Scientist: A methionine in the last helix of our target, a bacterial CoA-binding domain-containing protein, lies against the CDR2 of a designed nanobody.

The target is: MLNIQKYTDYRKLLQGITTIAIVGLSPKEARPSNMVARYLMEAGYRILPVNPGQSTILGLKCYPRLTEIAEQVDVVTIFRRSEEVYPIAEDAVRIGAKAIWMQQGIVHPEAALFAEKHGLEVIMDRCIKVEHMRIVATL

The starting binder is: QLQLVESGGGLVQAGGSMRLSCAASGSISSYIMGWHRQAPGKQRELVAAIFGGSTYYDDSVKGRFTISRDNTKNTVYLQMNSLKVEDTAVYYCARSTWSGGELKAYWGQGTQVTVSS

Co-folded model of the target and the binder:
Amino acid sequence: MLNIQKYTDYRKLLQGITTIAIVGLSPKEARPSNMVARYLMEAGYRILPVNPGQSTILGLKCYPRLTEIAEQVDVVTIFRRSEEVYPIAEDAVRIGAKAIWMQQGIVHPEAALFAEKHGLEVIMDRCIKVEHMRIVATL
Amino acid sequence: QLQLVESGGGLVQAGGSMRLSCAASGSISSYIMGWHRQAPGKQRELVAAIFGGSTYYDDSVKGRFTISRDNTKNTVYLQMNSLKVEDTAVYYCARSTWSGGELKAYWGQGTQVTVSS
């Protein structure tokens, strides 16, 4: 079982995408998921919140599940406990996402292998905001 | 042509403090602003960055260095406390953008920071 993070994949992935679904996006401004969403919106990405308990987050339509999003999703960013990741990876494959991105502290090697087998890039245990800022700042 | 001018460097004893400034000839408010450093014989490395309300710090400087900005003066600062000999380097300011897929960075000329024991 491999947990491989490829440097060139981060830069290439972030340059080639426009739309990011955020599973587990909280409406609370102090939560990491909300801070990350606000960062990515300011950076120019289109954000699609996914949270079954909310209808609107950050002034955006919030979807109760990933599979209800009808437009193309490039990256599925995951703010859920590691044991909850596998079904989210299945949905990301089903909707044709290019990548799944598990935030800091979230690791699921079996979900990663499944997604990679279906052609998705997989990032685990990394904050997309931190990596984006680091890549752009070092150009 | 955007210009970035660093100032505030010099000689300081270990344990001391220093504040670097980076004055931009144009707006900084929509850009990622960063401080980098290059020690002799080493690759340039990112030290800190700021964008909107978010900051980034390299692990080697966390808790000692603080990046901030003043958008009305188009100036970015690096407050460096508890300086170590290992912080000796040329410090560079950079303005970077990713918006709309455009990749562009502007660099300053650098300011020397020397930390003596």

What surrounds that methionine?

Colleague: Nothing here is measured; all structures and effects on binding are computed predictions. Around the target's Met133, the binder's CDR2 also reaches a second helix carrying Tyr39. CDR1, CDR3 and the framework gather around the target's Val136 and Ala137.

Scientist: I claim that a candidate with arginine in place of Phe51, threonine in place of Ser99 and methionine in place of Ala105 binds better. Agree?

Colleague: Disagree; it is predicted to bind far worse. In CDR2, Phe51 rests against the target's Tyr39, Glu42 and Ala43, while the other two, in CDR3, only graze the target. No reliable pose emerges, and the blame cannot be assigned to one mutation.

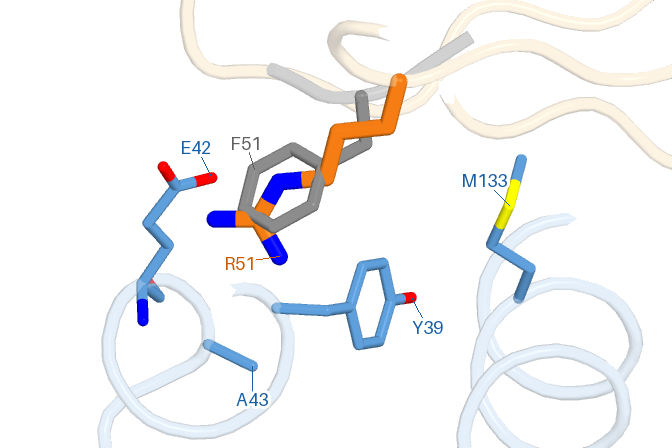
Arginine (orange, new) in place of Phe51 (gray, old), with target Tyr39, Glu42 and Ala43 (blue). In every panel, a dashed line is a polar contact in that particular model; a bond that most other predictions lack is treated as absent in the text.

Scientist: True or false: threonine in place of Leu103 costs some binding.

Colleague: False; predicted binding is retained. This CDR3 leucine touches the target's Leu139. Threonine keeps that contact, meets the target's Val136 and hydrogen-bonds to its Arg11. Packing lost elsewhere, on target Ala43, Met133 and Ile135, may offset the gains, and the starting design remains the current lead.

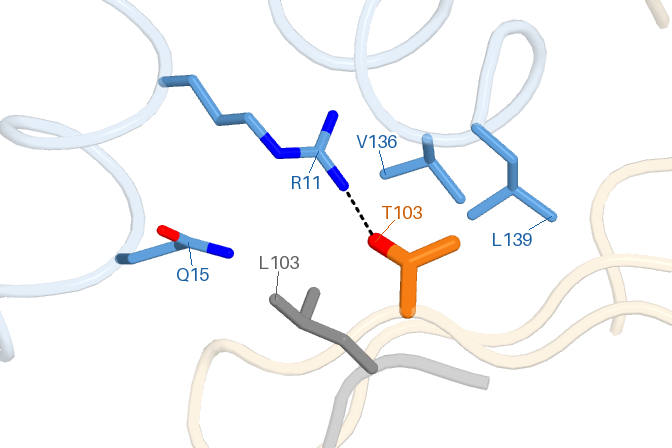
Threonine in place of Leu103, with target Arg11, Val136 and Leu139.

Scientist: Does phenylalanine in place of Trp98 hurt or help?

Colleague: Neither, by prediction. The smaller CDR3 ring keeps the target's Leu14, Gln15 and Val136 but gives up His132 and Ile135, suggesting that those last contacts are dispensable. Tryptophan stays.

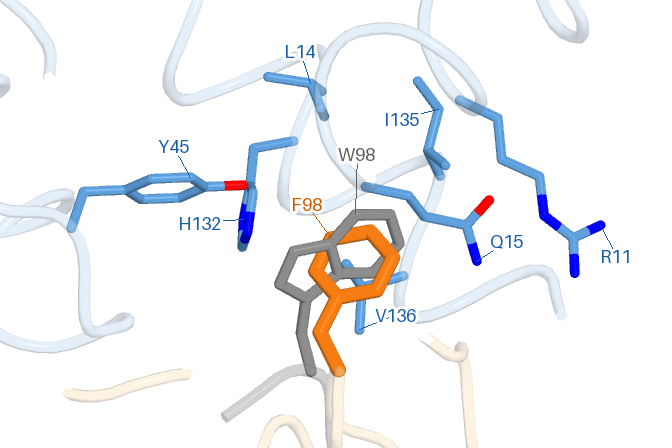
Phenylalanine in place of Trp98, with target Leu14, Gln15, His132, Ile135 and Val136.

Scientist: Does arginine in place of Gly52 enhance affinity?

Colleague: No, modelled affinity is comparable. This CDR2 glycine hardly reaches the target's Glu42, whereas arginine lies against it and forms a salt bridge. The cost of taking both charges partly out of water may cancel the benefit, and the mutation is not kept.

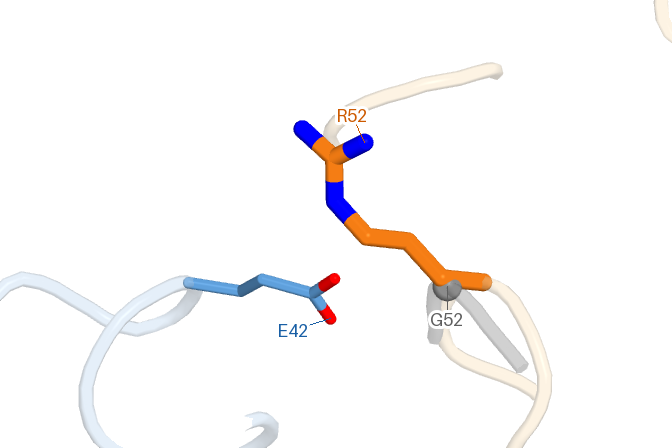
Arginine in place of Gly52, with target Glu42.

Scientist: Might phenylalanine in place of Ile50, leucine in place of Phe51 and tryptophan in place of Ser54 weaken binding?

Colleague: Yes, far poorer binding is expected. In the current lead's CDR2, Ile50 brushes the target's Met133, Phe51 covers its Tyr39, and Ser54 meets its Tyr39 and Lys129. The candidate has no dependable pose, so contacts cannot identify the cause.

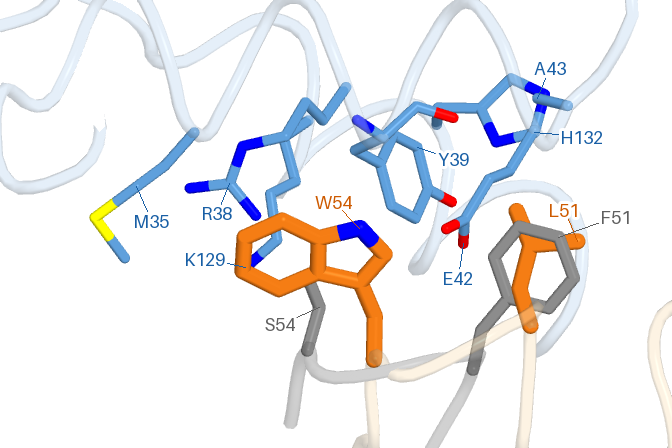
Leucine in place of Phe51 and tryptophan in place of Ser54, with target Tyr39, Glu42 and Lys129.

Scientist: Briefly, what of leucine in place of Ile50, tyrosine in place of Ser54 and tyrosine in place of Thr97?

Colleague: They greatly impair predicted binding. Two of those CDR2 positions change again, along with a CDR3 threonine that skims the target's Val136. Where the new side chains settle is uncertain, and their effects cannot be separated.

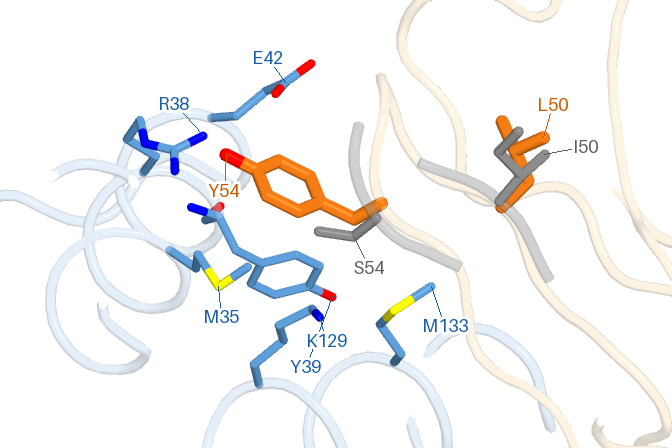
Tyrosine in place of Ser54 and leucine in place of Ile50, with target Tyr39, Lys129 and Met133.

Scientist: Suppose I claim that valine in place of Phe51, glutamate in place of Tyr56 and leucine in place of Ser96 make a better binder.

Colleague: I disagree; computed binding is far worse, with no convincing pose. Besides the Phe51 ring, this removes the side chains that hydrogen-bond to the target's Arg134, from Tyr56 in CDR2, and to its Val136 backbone, from Ser96 in CDR3. Any of the mutations could be responsible.

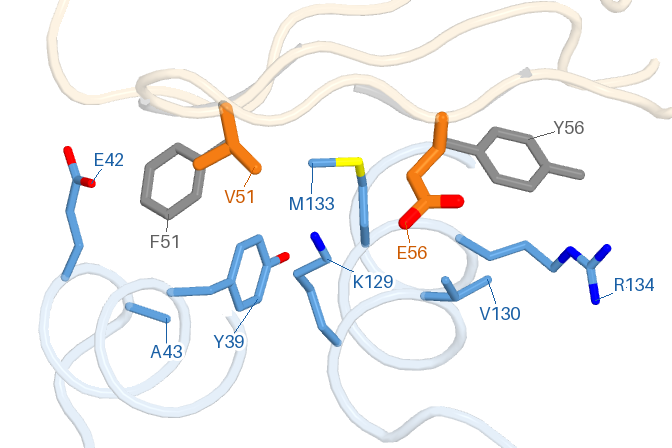
Glutamate in place of Tyr56 and valine in place of Phe51, laid onto the earlier pose, with target Tyr39, Met133 and Arg134.

Scientist: True or false: histidine in place of Phe51, valine in place of Ser96 and histidine in place of Trp98 cost binding.

Colleague: True, the predicted loss is large. Smaller, more polar rings replace those against the target's Tyr39 and Leu14, and valine lacks the hydroxyl that serine offers its Val136. Each is a plausible cause, but the candidate cannot be placed reliably.

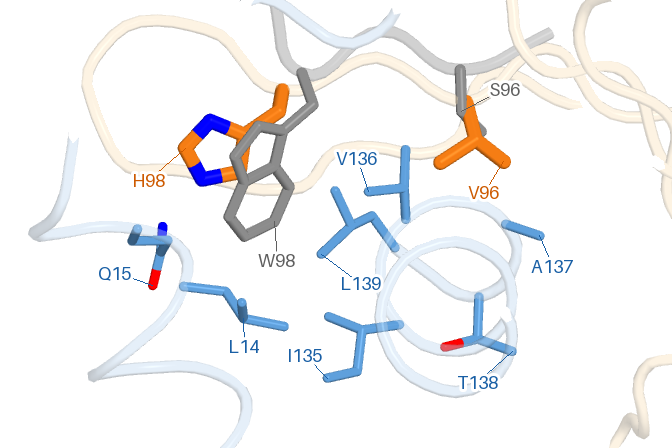
Histidine in place of Trp98 and valine in place of Ser96, laid onto the earlier pose, with target Leu14, Gln15 and Val136.

Scientist: Say whether arginine in place of Ser54 hurts or helps.

Colleague: It hurts predicted binding badly. Serine fits against the target's Tyr39 and Lys129, while arginine yields no trustworthy pose. A positive charge beside that lysine may be repelled.

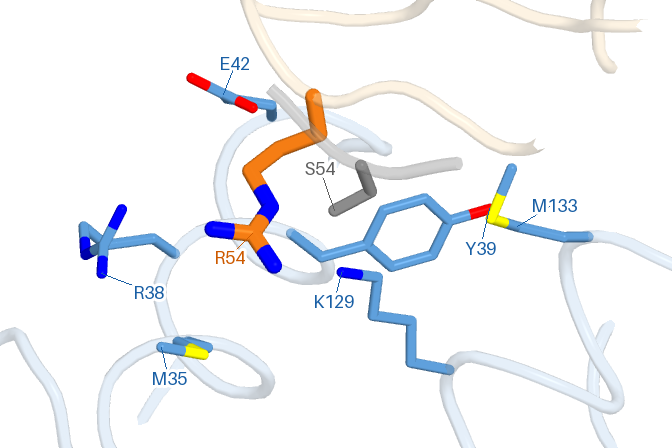
Arginine in place of Ser54, with target Arg38, Tyr39 and Lys129.

Scientist: Does tyrosine in place of Ile50 enhance affinity over the current lead?

Colleague: No, predicted affinity is sharply diminished, and the pose becomes uncertain. Isoleucine's faint contact with the target's Met133 does not explain that. Perhaps it supports the shape of CDR2 from within.

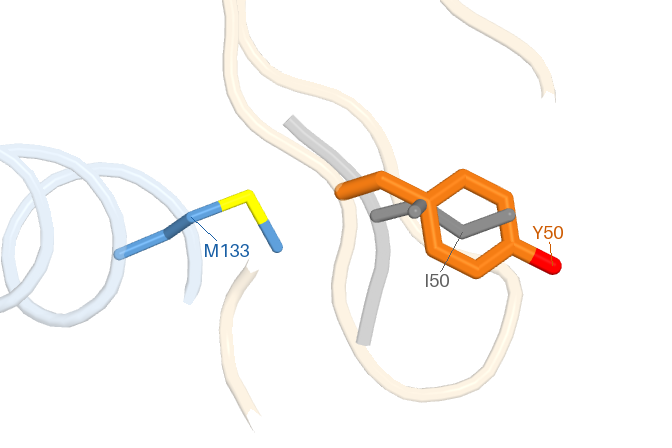
Tyrosine in place of Ile50, with target Met133.

Scientist: Might the candidate with tyrosine in place of Ser96 bind more poorly?

Colleague: Yes, much poorer binding is expected, with no settled pose. Serine sits close enough to hydrogen-bond to the target's Val136 backbone. Tyrosine carries its hydroxyl beyond a bulky ring, which probably cannot fit there. The starting design is still the current lead.

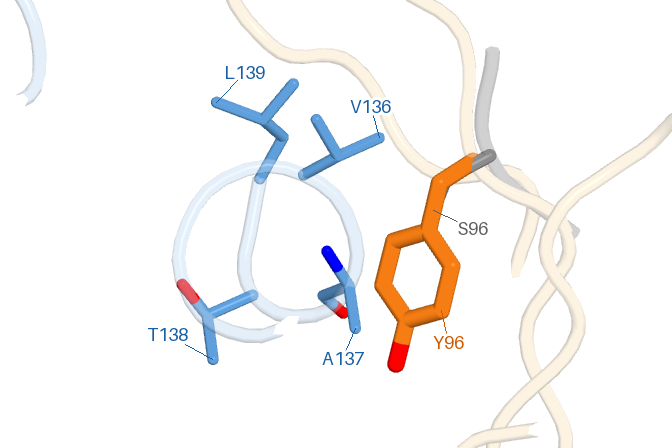
Tyrosine in place of Ser96, laid onto the earlier pose, with target Val136, Ala137 and Leu139.

Scientist: Briefly: leucine in place of Tyr56 and binding?

Colleague: It improves predicted binding, and this becomes the current lead. Leucine still lies against the target's Met133 and Arg134, but loses the Val130 contact and the hydrogen bond to Arg134. The binder's Ala49 also leaves that methionine. Those losses do not explain a gain, though an aliphatic side chain may suit methionine and the nonpolar stem of arginine.

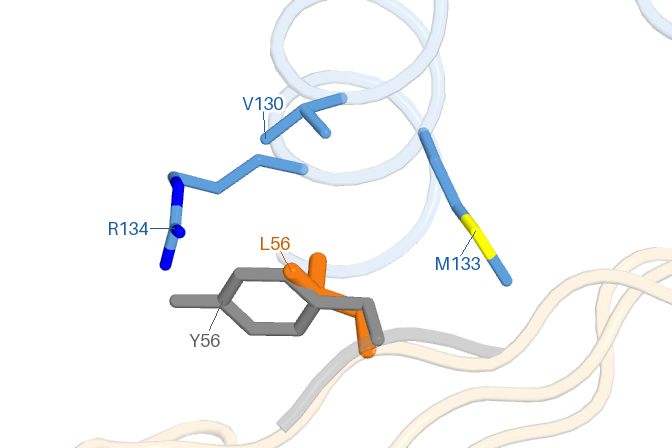
Leucine in place of Tyr56, with target Val130, Met133 and Arg134.

Scientist: My claim is that adding tryptophan in place of Ser54 makes a better binder. Agree?

Colleague: Disagree; predicted binding is about equal. Serine now touches the target's Tyr39, Lys129 and Met133, hydrogen-bonding to the lysine. Tryptophan trades that bond and the methionine contact for the target's Arg38, while binder Ala105 gains target Leu139. The exchange looks even, so bulk seems tolerable here, but serine stays.

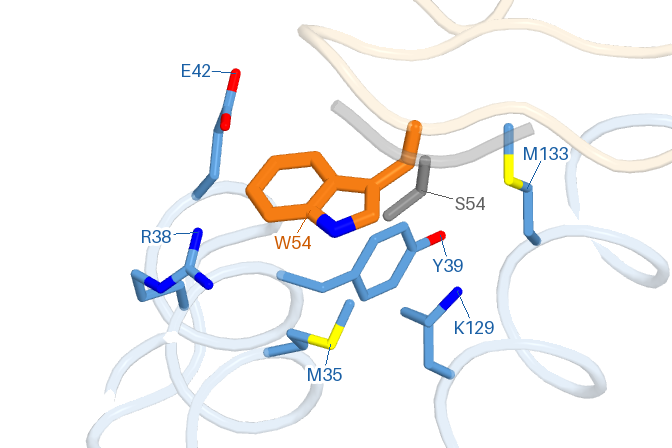
Tryptophan in place of Ser54, with target Arg38, Tyr39, Lys129 and Met133.

Scientist: True or false: leucine in place of Ile50, tyrosine in place of Phe51 and threonine in place of Leu56 cost binding.

Colleague: True, much of the predicted binding is lost, so none is kept. Leu50 still only brushes the target's Met133. Tyr51 keeps target Tyr39, leaves Ala43, reaches Lys129 and Met133, and hydrogen-bonds to Glu42. Thr56 exchanges target Met133 for Val130 and hydrogen-bonds to Arg134, as does the binder's Tyr57 backbone. Among other shifts, binder Trp98 moves from target Leu14 to Ala43, and binder Ile32 and Gly101 lose target Ala137 and Gln15, respectively. The new hydrogen bonds apparently do not compensate, though no single mutation can be blamed.

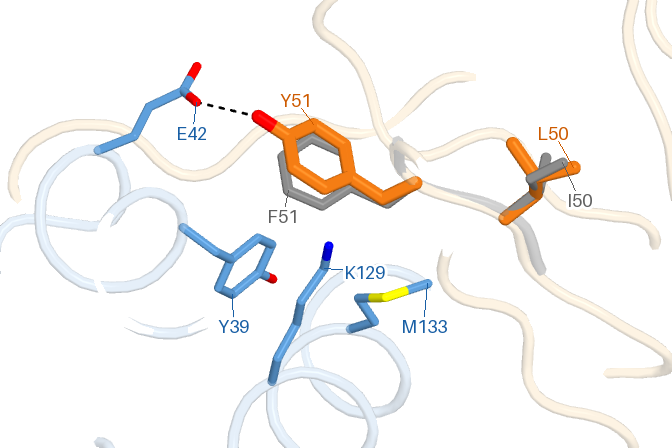
Tyrosine in place of Phe51 and leucine in place of Ile50, with the old binder laid onto the new pose beside target Tyr39, Glu42, Lys129 and Met133.

Scientist: Say whether threonine in place of Ser29, glycine in place of Ser30 and tyrosine in place of Phe51 hurt or help.

Colleague: They help predicted binding, and all are kept. Positions 29 and 30, in CDR1, make no lasting target contact before or after. Tyr51 keeps the target's Tyr39 and trades Glu42 and Ala43 for Met133, whose sulfur can pair well with an aromatic ring. Binder Ala105 gains target Leu139, while binder Trp98 loses target Ile135. The tyrosine may contribute, but so may a changed CDR1 shape.

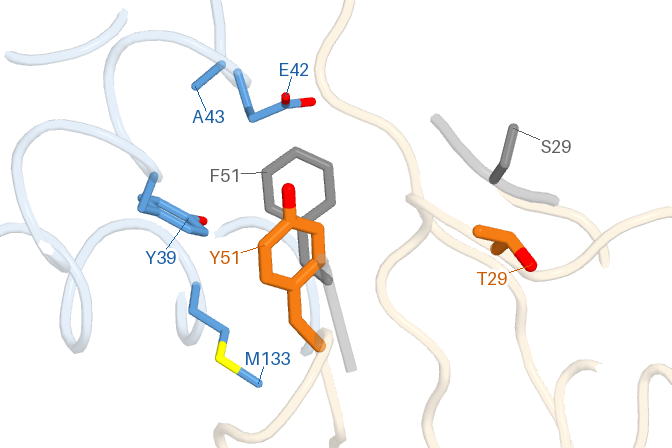
Tyrosine in place of Phe51 and threonine in place of Ser29, with target Tyr39, Glu42, Ala43 and Met133.

Scientist: Which design is best overall?

Colleague: The one carrying Thr29, Gly30, Tyr51 and Leu56. It is predicted to bind far better than the start, with moderate confidence in its interface.

Its sequence is: QLQLVESGGGLVQAGGSMRLSCAASGSITGYIMGWHRQAPGKQRELVAAIYGGSTLYDDSVKGRFTISRDNTKNTVYLQMNSLKVEDTAVYYCARSTWSGGELKAYWGQGTQVTVSS

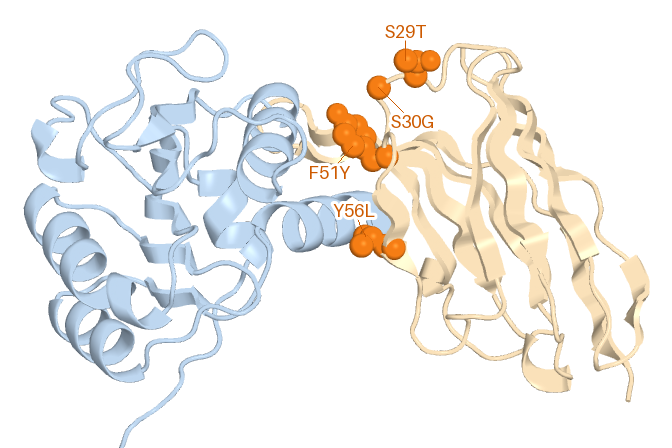
The final complex, with the target pale blue, the binder pale orange and side chains that differ from the start as orange spheres.

Scientist: What does this target want from a binder?

Colleague: The predictions favor nonpolar packing around the target's Met133, from an aromatic ring at binder position 51 that also meets target Tyr39, and from leucine at 56. Around the target's Val136, they favor the binder's small, hydrogen-bonding Ser96 and either tryptophan or phenylalanine at 98. The binder's Ile32, His36 and Leu46 hold the end of that helix, though no candidate varies them.

They favor keeping the binder's Ile50, and avoiding tyrosine at 50 or 96 and arginine at 54, where serine or tryptophan serves. An extra salt bridge from position 52 or hydrogen bond from 103 brings no clear predicted gain, so close fit seems to matter more here than added polar contacts.